# A minibinder across the loop and groove of an ABM domain

The surface this binder covered had two adjoining parts. One was an exposed loop, rich in proline, alanine and glycine, that offered small nonpolar patches and open backbone. The other was a largely hydrophobic groove between helices and strands. The target was an ABM domain-containing protein from Solirubrobacterales, and the binder was a 90-residue helical minibinder.

Target sequence: MYAVVRSYSGQGASEVFDLIEQKAKDVESLLSGVPGFVSYTAVRRDDGGVTVTVCKDKAGTDESTRRAAEFVKENASAPGNPPAITEGDAVVQFSS

Starting binder: MTEYERALARARRDAAAGISRRQISSYLEEIRRLFAKVPGLSTERELGEAANALWWAANTLLKKAPPGQFPEIRELMKPLFEFAADYMSI

This is the structural model for those sequences.
């Protein structure tokens, strides 16, 4: 499995998470359609937040990145600072 | 400090203090010119941060202005948004 972690902070980060919350069902529909999609979590903080996308492989997370970027361009009313990105093999992942 | 780093620092400082339509156009042209000259020395993150700062400064100015004022700045809002959004995903 492969994961991409995005950390948003600074100017516009709150608005990014407002968008995710306001359009949560649209984000779910968008990302669940990615081949090999496993999970998506958006963690909100006072100063922004973190998103985590897990797919079966890197091709899946790359496709999720493309779809999510297009979603931001089409739906956001304000930009934010670029996120800090960490990505790699999801060496441990489970849920109940 | 490189010429590029100085230009970014000045743009961020002036954006925080408020900016005019001439300043927005000048900063956008300057940032594009400097990025084109040294693309391998600047990070995409710093360009995204600069575009975002310019967008928010222009937004602050436009909120205080009557709808017909600053038409050239209003025309830049979409290009600035699209430039900044190229560095965004969720």

In the starting design, the binder's third and fourth helices lay against the target loop around P79 to P82, while its C-terminal tail reached into the groove. Each mutant was built on the best design so far, called the reference, and compared with it. All structures and binding effects here were computed, and only experiments could confirm them.

## The fourth helix and the tail

A85L, in the binder's fourth helix, left predicted binding about the same. Alanine had rested against target K73, and leucine kept that contact while also reaching P79. Nearby, binder F81 traded target K73 for S77. There seemed to be room for a larger side chain but little reward, and the reference was unchanged.

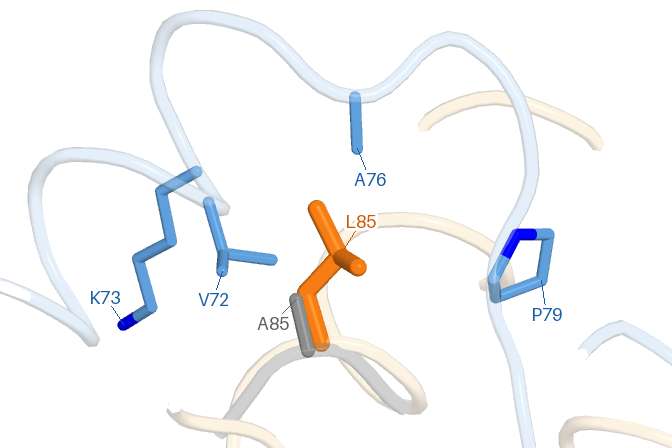
Binder A85L near target V72, K73, A76 and P79, with the old side chain gray, the new one orange and target residues blue. Throughout, dashed lines are the polar contacts of just the one model drawn; the text goes by what most predictions agree on, which may be fewer bonds.

At the binder's last residue, I90V made no real difference to predicted affinity. Isoleucine had nestled among target I20, V27, A68, F71 and V72, with its backbone hydrogen-bonded to Y40 and T51. Valine no longer reached V27 or V72, and its backbone bonded to Y8 and T51. Binder S89 also let go of target T65 and A69. The pocket apparently tolerated a smaller hydrophobic residue, but isoleucine stayed.

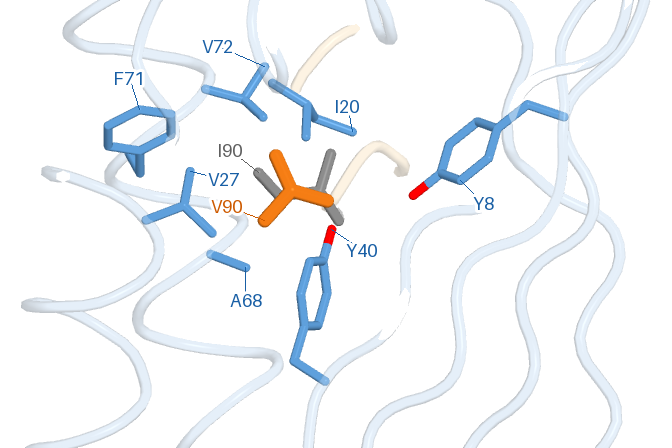
Binder I90V among target Y8, I20, V27, Y40, A68, F71 and V72.

The mutant combining A53S and D86Q was predicted to bind about as tightly as the reference. Position 53, in the third helix, only grazed target Q11 with either side chain. Glutamine at 86 gave up aspartate's salt bridge to target K73, and binder F81 and A85 lost that lysine too. This suggested that the contacts with K73 contributed little. Neither mutation was kept.

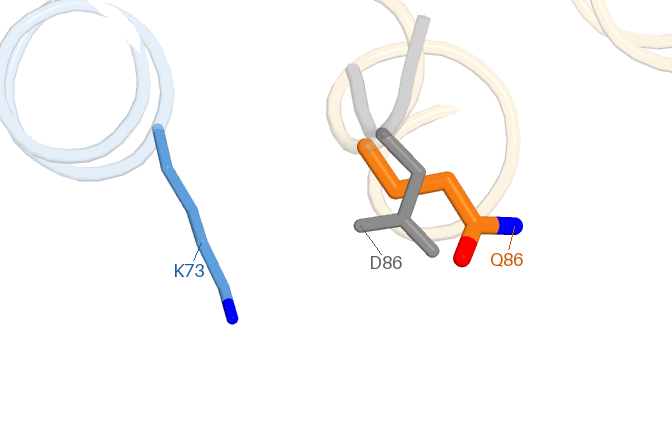
Binder D86Q beside target K73.

S89Y, in the tail, was predicted to strengthen binding greatly. Serine had touched target R6 and A69 and hydrogen-bonded to the backbone of T65 and A69. Tyrosine gave up those bonds but lay against R6, T65, A69 and P83, keeping the main-chain bond to target Y8. Elsewhere, binder R12 gained a hydrogen bond to target Q11, while binder R45 released P82 and P83. The ring probably filled space between the target's helix and loop that serine had left empty. This mutant became the reference.

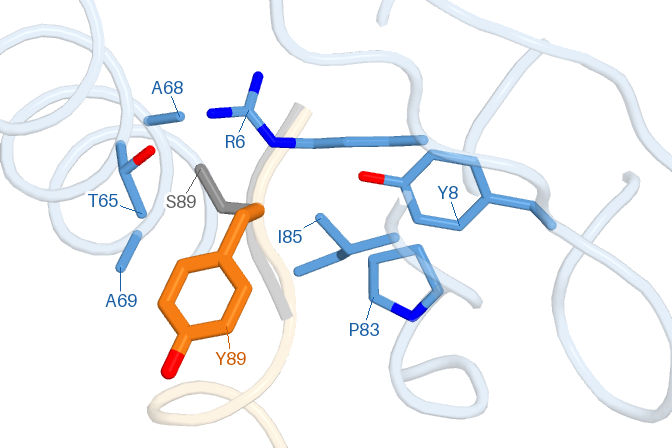
Binder S89Y among target R6, Y8, T65, A68, A69, P83 and I85.

## Around the loop's P82 end

With E49Y in the third helix, predicted binding was much weaker. Tyrosine touched the same target residues as glutamate had, N81 and P82. Binder R45 regained P82, and binder R12 lost its bond to target Q11. Such small shifts did not explain so large a drop, and glutamate was retained.

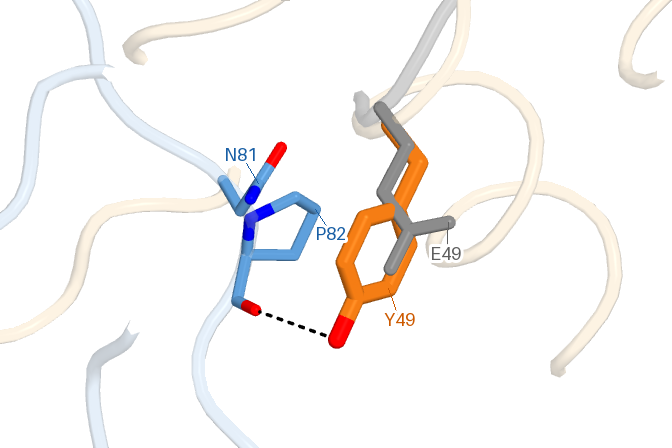
Binder E49Y next to target N81 and P82.

Together, Y87L and Y89V lowered predicted affinity sharply. Leucine at 87 still met target P82. Valine at 89 kept R6, T65, A69 and the backbone bond to Y8, and added A68, but fell short of P83. Binder R45 returned to target P82 and P83, while binder R12 lost Q11 and binder A85 lost K73. Removing the ring at 89 was a plausible cause, though the change at 87 could have shared the blame. Both tyrosines stayed.

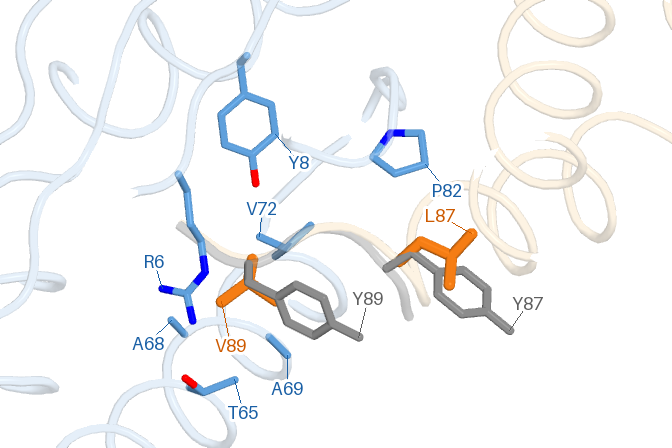
Binder Y89V and Y87L with target R6, Y8, T65, A68, A69, V72 and P82.

The modelled interaction was essentially unchanged by L47K. Although position 47 belonged to the third helix, neither leucine nor lysine made lasting contact with the target, which probably explained the indifference. Binder R45 picked up a bond to the backbone of target P83, and the mutation was not carried forward.

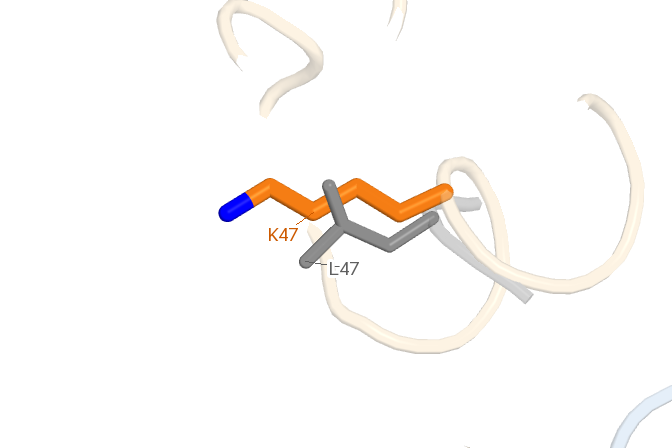
Binder L47K, with no target residue close enough to be drawn.

## The tail's pocket and the interface edges

I90T was predicted to weaken binding severely. In the reference, isoleucine sat against target I20, A68, F71 and V72, with backbone bonds to Y8, Y40 and T51. Threonine lost all of these and merely brushed target I85. Binder Y89 lost target Y8 and P83, and binder R12 lost Q11, although R45 regained the loop. Threonine is close in shape to the tolerated valine, so the likely problem was the cost of burying its hydroxyl in a greasy pocket. The reference stood.

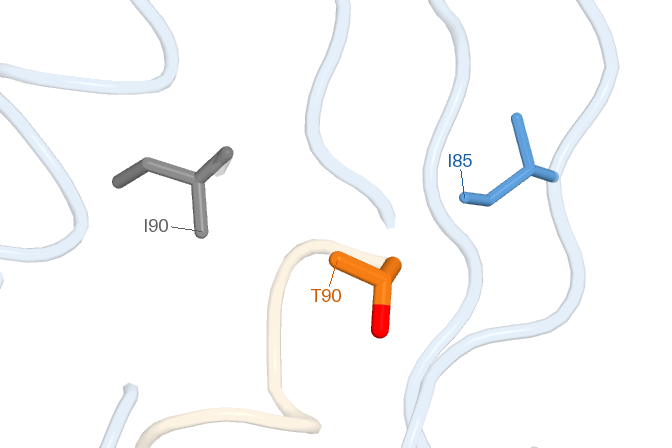
Binder I90T near target I85, with the old binder laid onto the new pose.

The pair R45E and A85V was predicted to bind more tightly. Position 45 only skimmed target P82 before and after the charge reversal. Valine at 85 kept target K73 and added V72, while binder L8 reached target Q11 and binder I90 reached V27. Snugger hydrophobic packing may have helped, but leucine at 85 had earlier brought no gain, and the new charge could also have mattered. Neither mutation could be credited alone, and both entered the new reference.

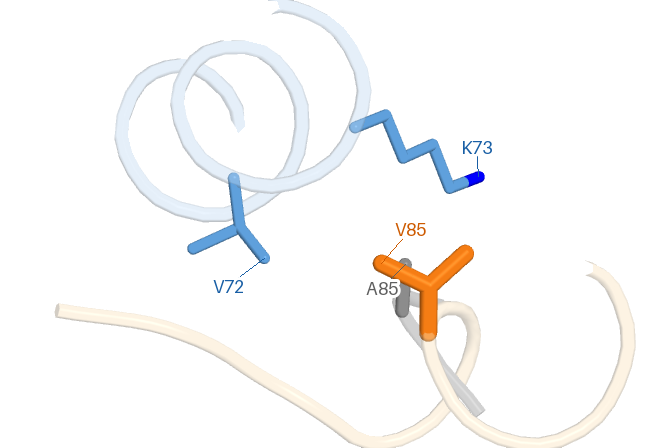
Binder A85V against target V72 and K73.

When E45Q and E49Q were combined, the modelled interaction got much weaker. Glutamine at 45 settled against target P82, while glutamine at 49 kept P82 but lost N81. Binder V85 gained target P79, but binder L8 and R12 left Q11 and I90 left V27. Because glutamine nearly matches glutamate in size, the lost negative charge may have mattered, at either position or both. The glutamates remained.

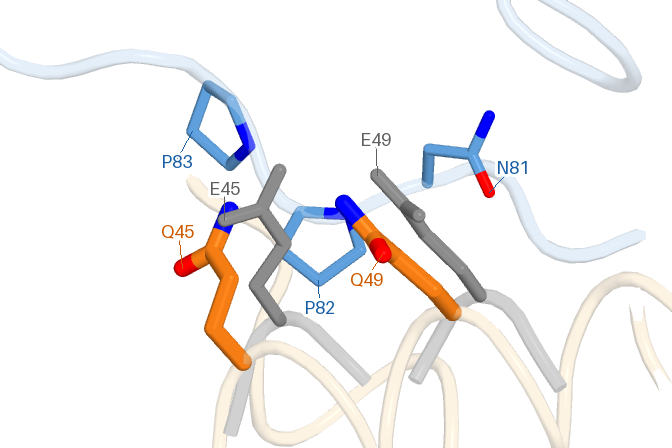
Binder E49Q and E45Q beside target N81, P82 and P83.

Predicted affinity held roughly level with I90L. Leucine kept isoleucine's packing against target I20, V27, A68 and F71 and added Y40 and V72. Its backbone still bonded to Y8 and T51, with R6 replacing Y40. Alongside the valine and threonine results, this implied that the pocket cared more about hydrophobicity than exact shape. Isoleucine stayed in the reference.

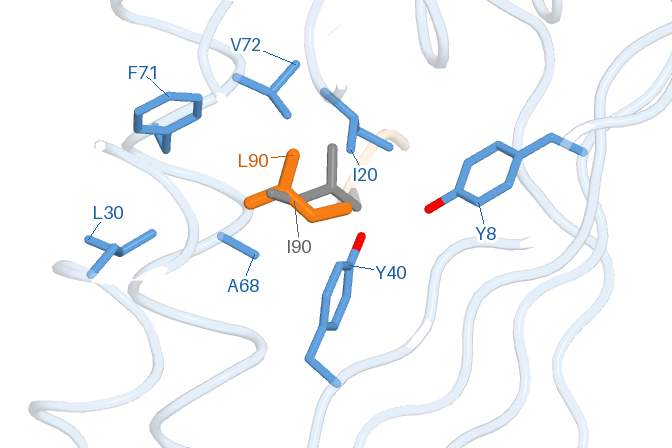
Binder I90L among target Y8, I20, L30, Y40, A68, F71 and V72.

## The loop around P79 and its flanks

W55Y with F81W was predicted to bind far more weakly. Binder W55, in the third helix, had covered target A78 and P79, but tyrosine held only P79. Binder F81, in the fourth, had spanned target A76 through P79, whereas tryptophan lost A76 and S77. Binder L8, N52 and W56 also lost packing against target Q11, P79 and G12, respectively. Both sites remained aromatic, so the fit of one or both rings to the loop seemed important. The pair was dropped.

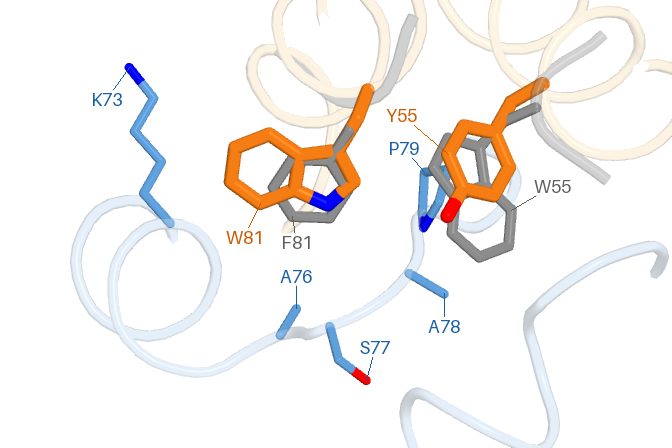
Binder F81W and W55Y with target K73, A76, S77, A78 and P79.

Predicted binding fell steeply with N52H, in the third helix. Asparagine had hydrogen-bonded to the backbone of target Q11 and G80 and to N81, while resting on P79 and G80. Histidine bonded to the backbone of Q11 and N81 and packed more widely, but lost the bond to G80. Binder W56 and I90 gained some packing, while L8 and E49 lost some. The compact amide probably matched the target's backbone geometry better than a ring could, and it was kept.

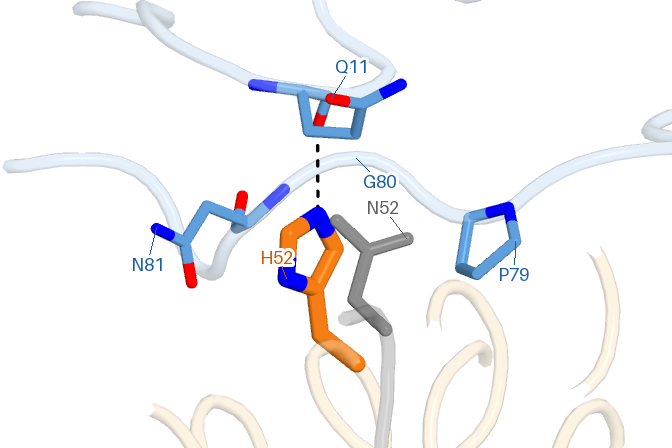
Binder N52H among target Q11, P79, G80 and N81.

For E45R together with W55T, predicted affinity was far lower. Glutamate at 45 had been on the fringe of target P82, and tryptophan had covered A78 and P79. The mutant could not be placed reliably on the target, leaving its contacts unknown. Losing the broad indole was a reasonable suspect, but the charge reversal could not be excluded. The reference did not change.

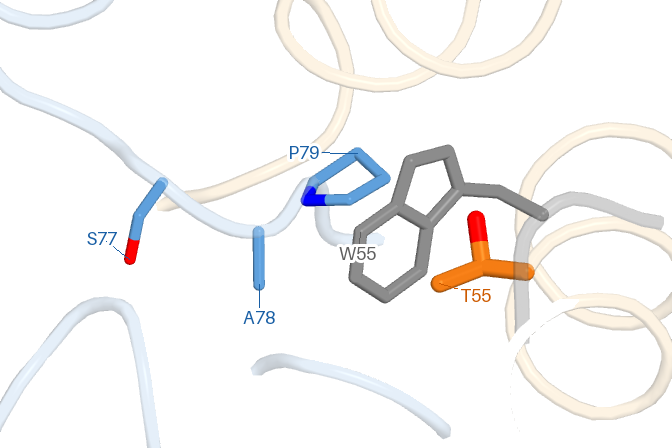
Binder W55T near target S77, A78 and P79, with the mutant laid onto the earlier design's pose.

Combining V85A and Y89R was predicted to weaken binding drastically. Valine had touched target V72 and K73, and tyrosine had lain against R6, T65, A69 and P83. Here too the binding mode was uncertain. Arginine at 89 might have been repelled by target R6, and alanine offered less surface at 85, but both explanations were conjecture. Neither mutation was adopted.

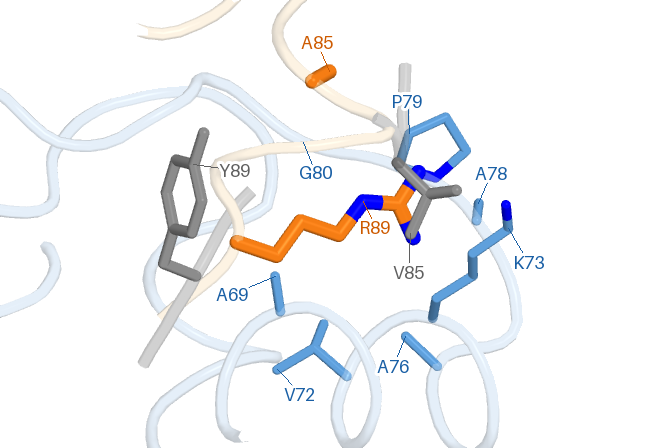
Binder Y89R and V85A with target A69, V72, K73, A76, A78, P79 and G80.

The mutant carrying N52Q and F81M had much weaker predicted binding, and no trustworthy arrangement of the complex emerged. Glutamine lengthened the amide that had bonded to target Q11, G80 and N81, while methionine replaced the flat ring over A76 to P79 with a flexible chain. Either could have spoiled the fit, and both were discarded.

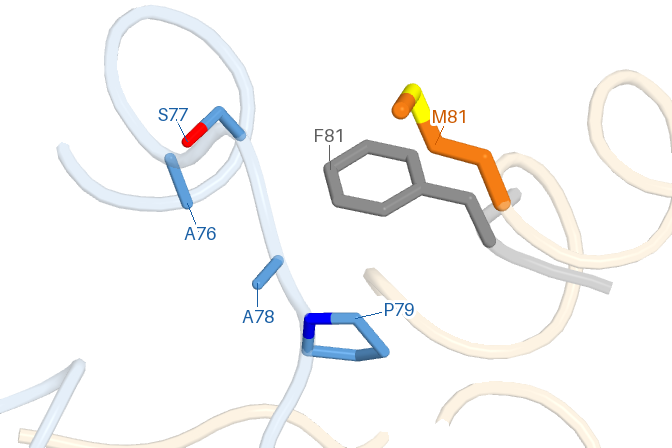
Binder F81M near target A76, S77, A78 and P79, with the mutant laid onto the earlier design's pose.

N52S made the modelled interaction weaker. Serine still touched target P79, but lost the packing on G80 and all of asparagine's hydrogen bonds. It was presumably too short to span the gap between target Q11 and the loop. Asparagine stayed, having fared better than both a smaller and a larger replacement.

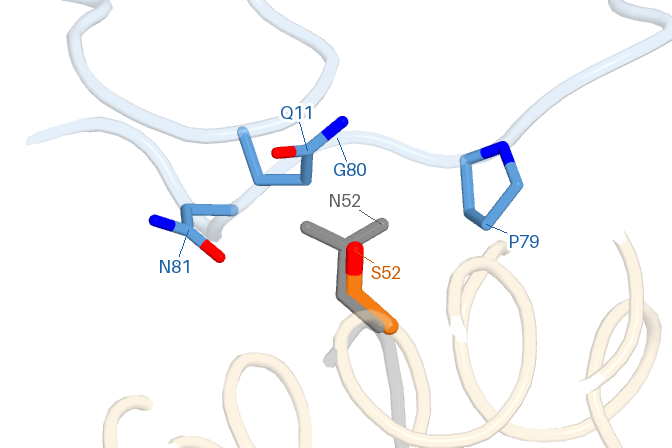
Binder N52S with target Q11, P79, G80 and N81.

E45Y and D86W together were predicted to bind much more weakly. Tyrosine at 45 gained packing and a backbone hydrogen bond at target P82. Tryptophan at 86 lost the salt bridge to K73 and found no stable partner. Binder V85 and I90 gained target P79 and V72, while L8 and R12 lost Q11. The salt bridge had seemed dispensable earlier, so added bulk or lost negative charge may have been responsible, though the contacts did not settle it. The reference was retained.

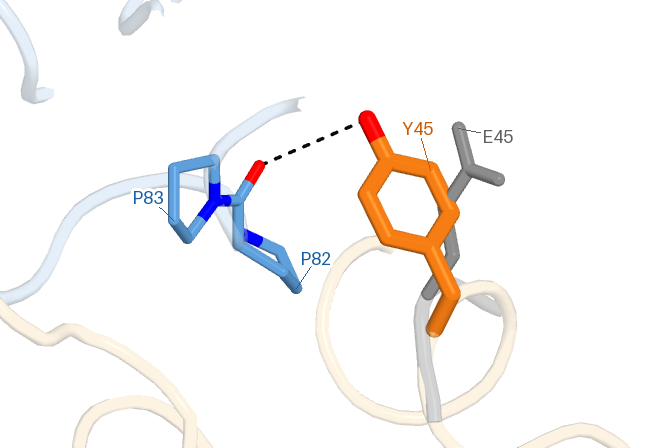
Binder E45Y beside target P82 and P83.

## What this surface wants

The best design carried R45E, A85V and S89Y. Its predicted binding was much stronger than that of the starting binder, and its interface was modelled with confidence.

Final binder: MTEYERALARARRDAAAGISRRQISSYLEEIRRLFAKVPGLSTEEELGEAANALWWAANTLLKKAPPGQFPEIRELMKPLFEFAVDYMYI

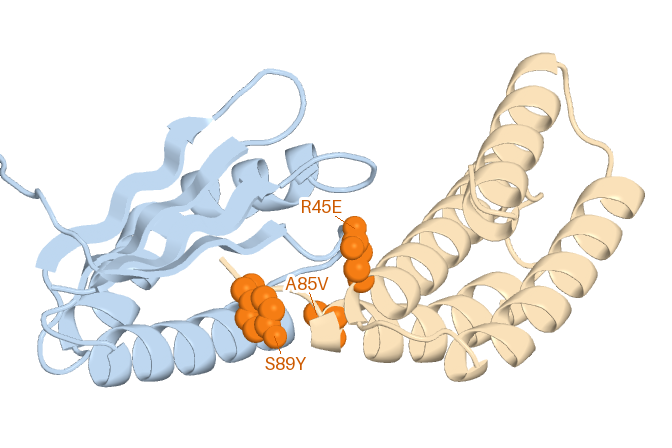
The whole final complex, with the target pale blue, the binder pale orange and side chains that differ from the start as orange spheres.

In the groove, the predictions favored tyrosine at binder position 89, lying between target R6, T65, A69 and P83, followed by an aliphatic residue at 90. Isoleucine, leucine and valine all suited the pocket around target I20, A68 and F71, whereas polar threonine was something to avoid.

At the loop, they favored asparagine at binder position 52, hydrogen-bonding to target Q11, G80 and N81. Binder W55 and F81 covered the loop around A78 and P79, and Y87 met P82. These aromatics looked worth keeping, although each was changed only in a pair. Binder W56 and M88 also made broad contact but were never varied.

At the edges, the predictions favored glutamate at binder position 49 and, less certainly, glutamate at 45 with valine at 85. Positions 47, 53 and 86 accepted the polar substitutions tried. Bulky rings at 45, 49 or 86 appeared only in mutants with much weaker predicted binding, so the models argued against enlarging these edge residues simply to add contact.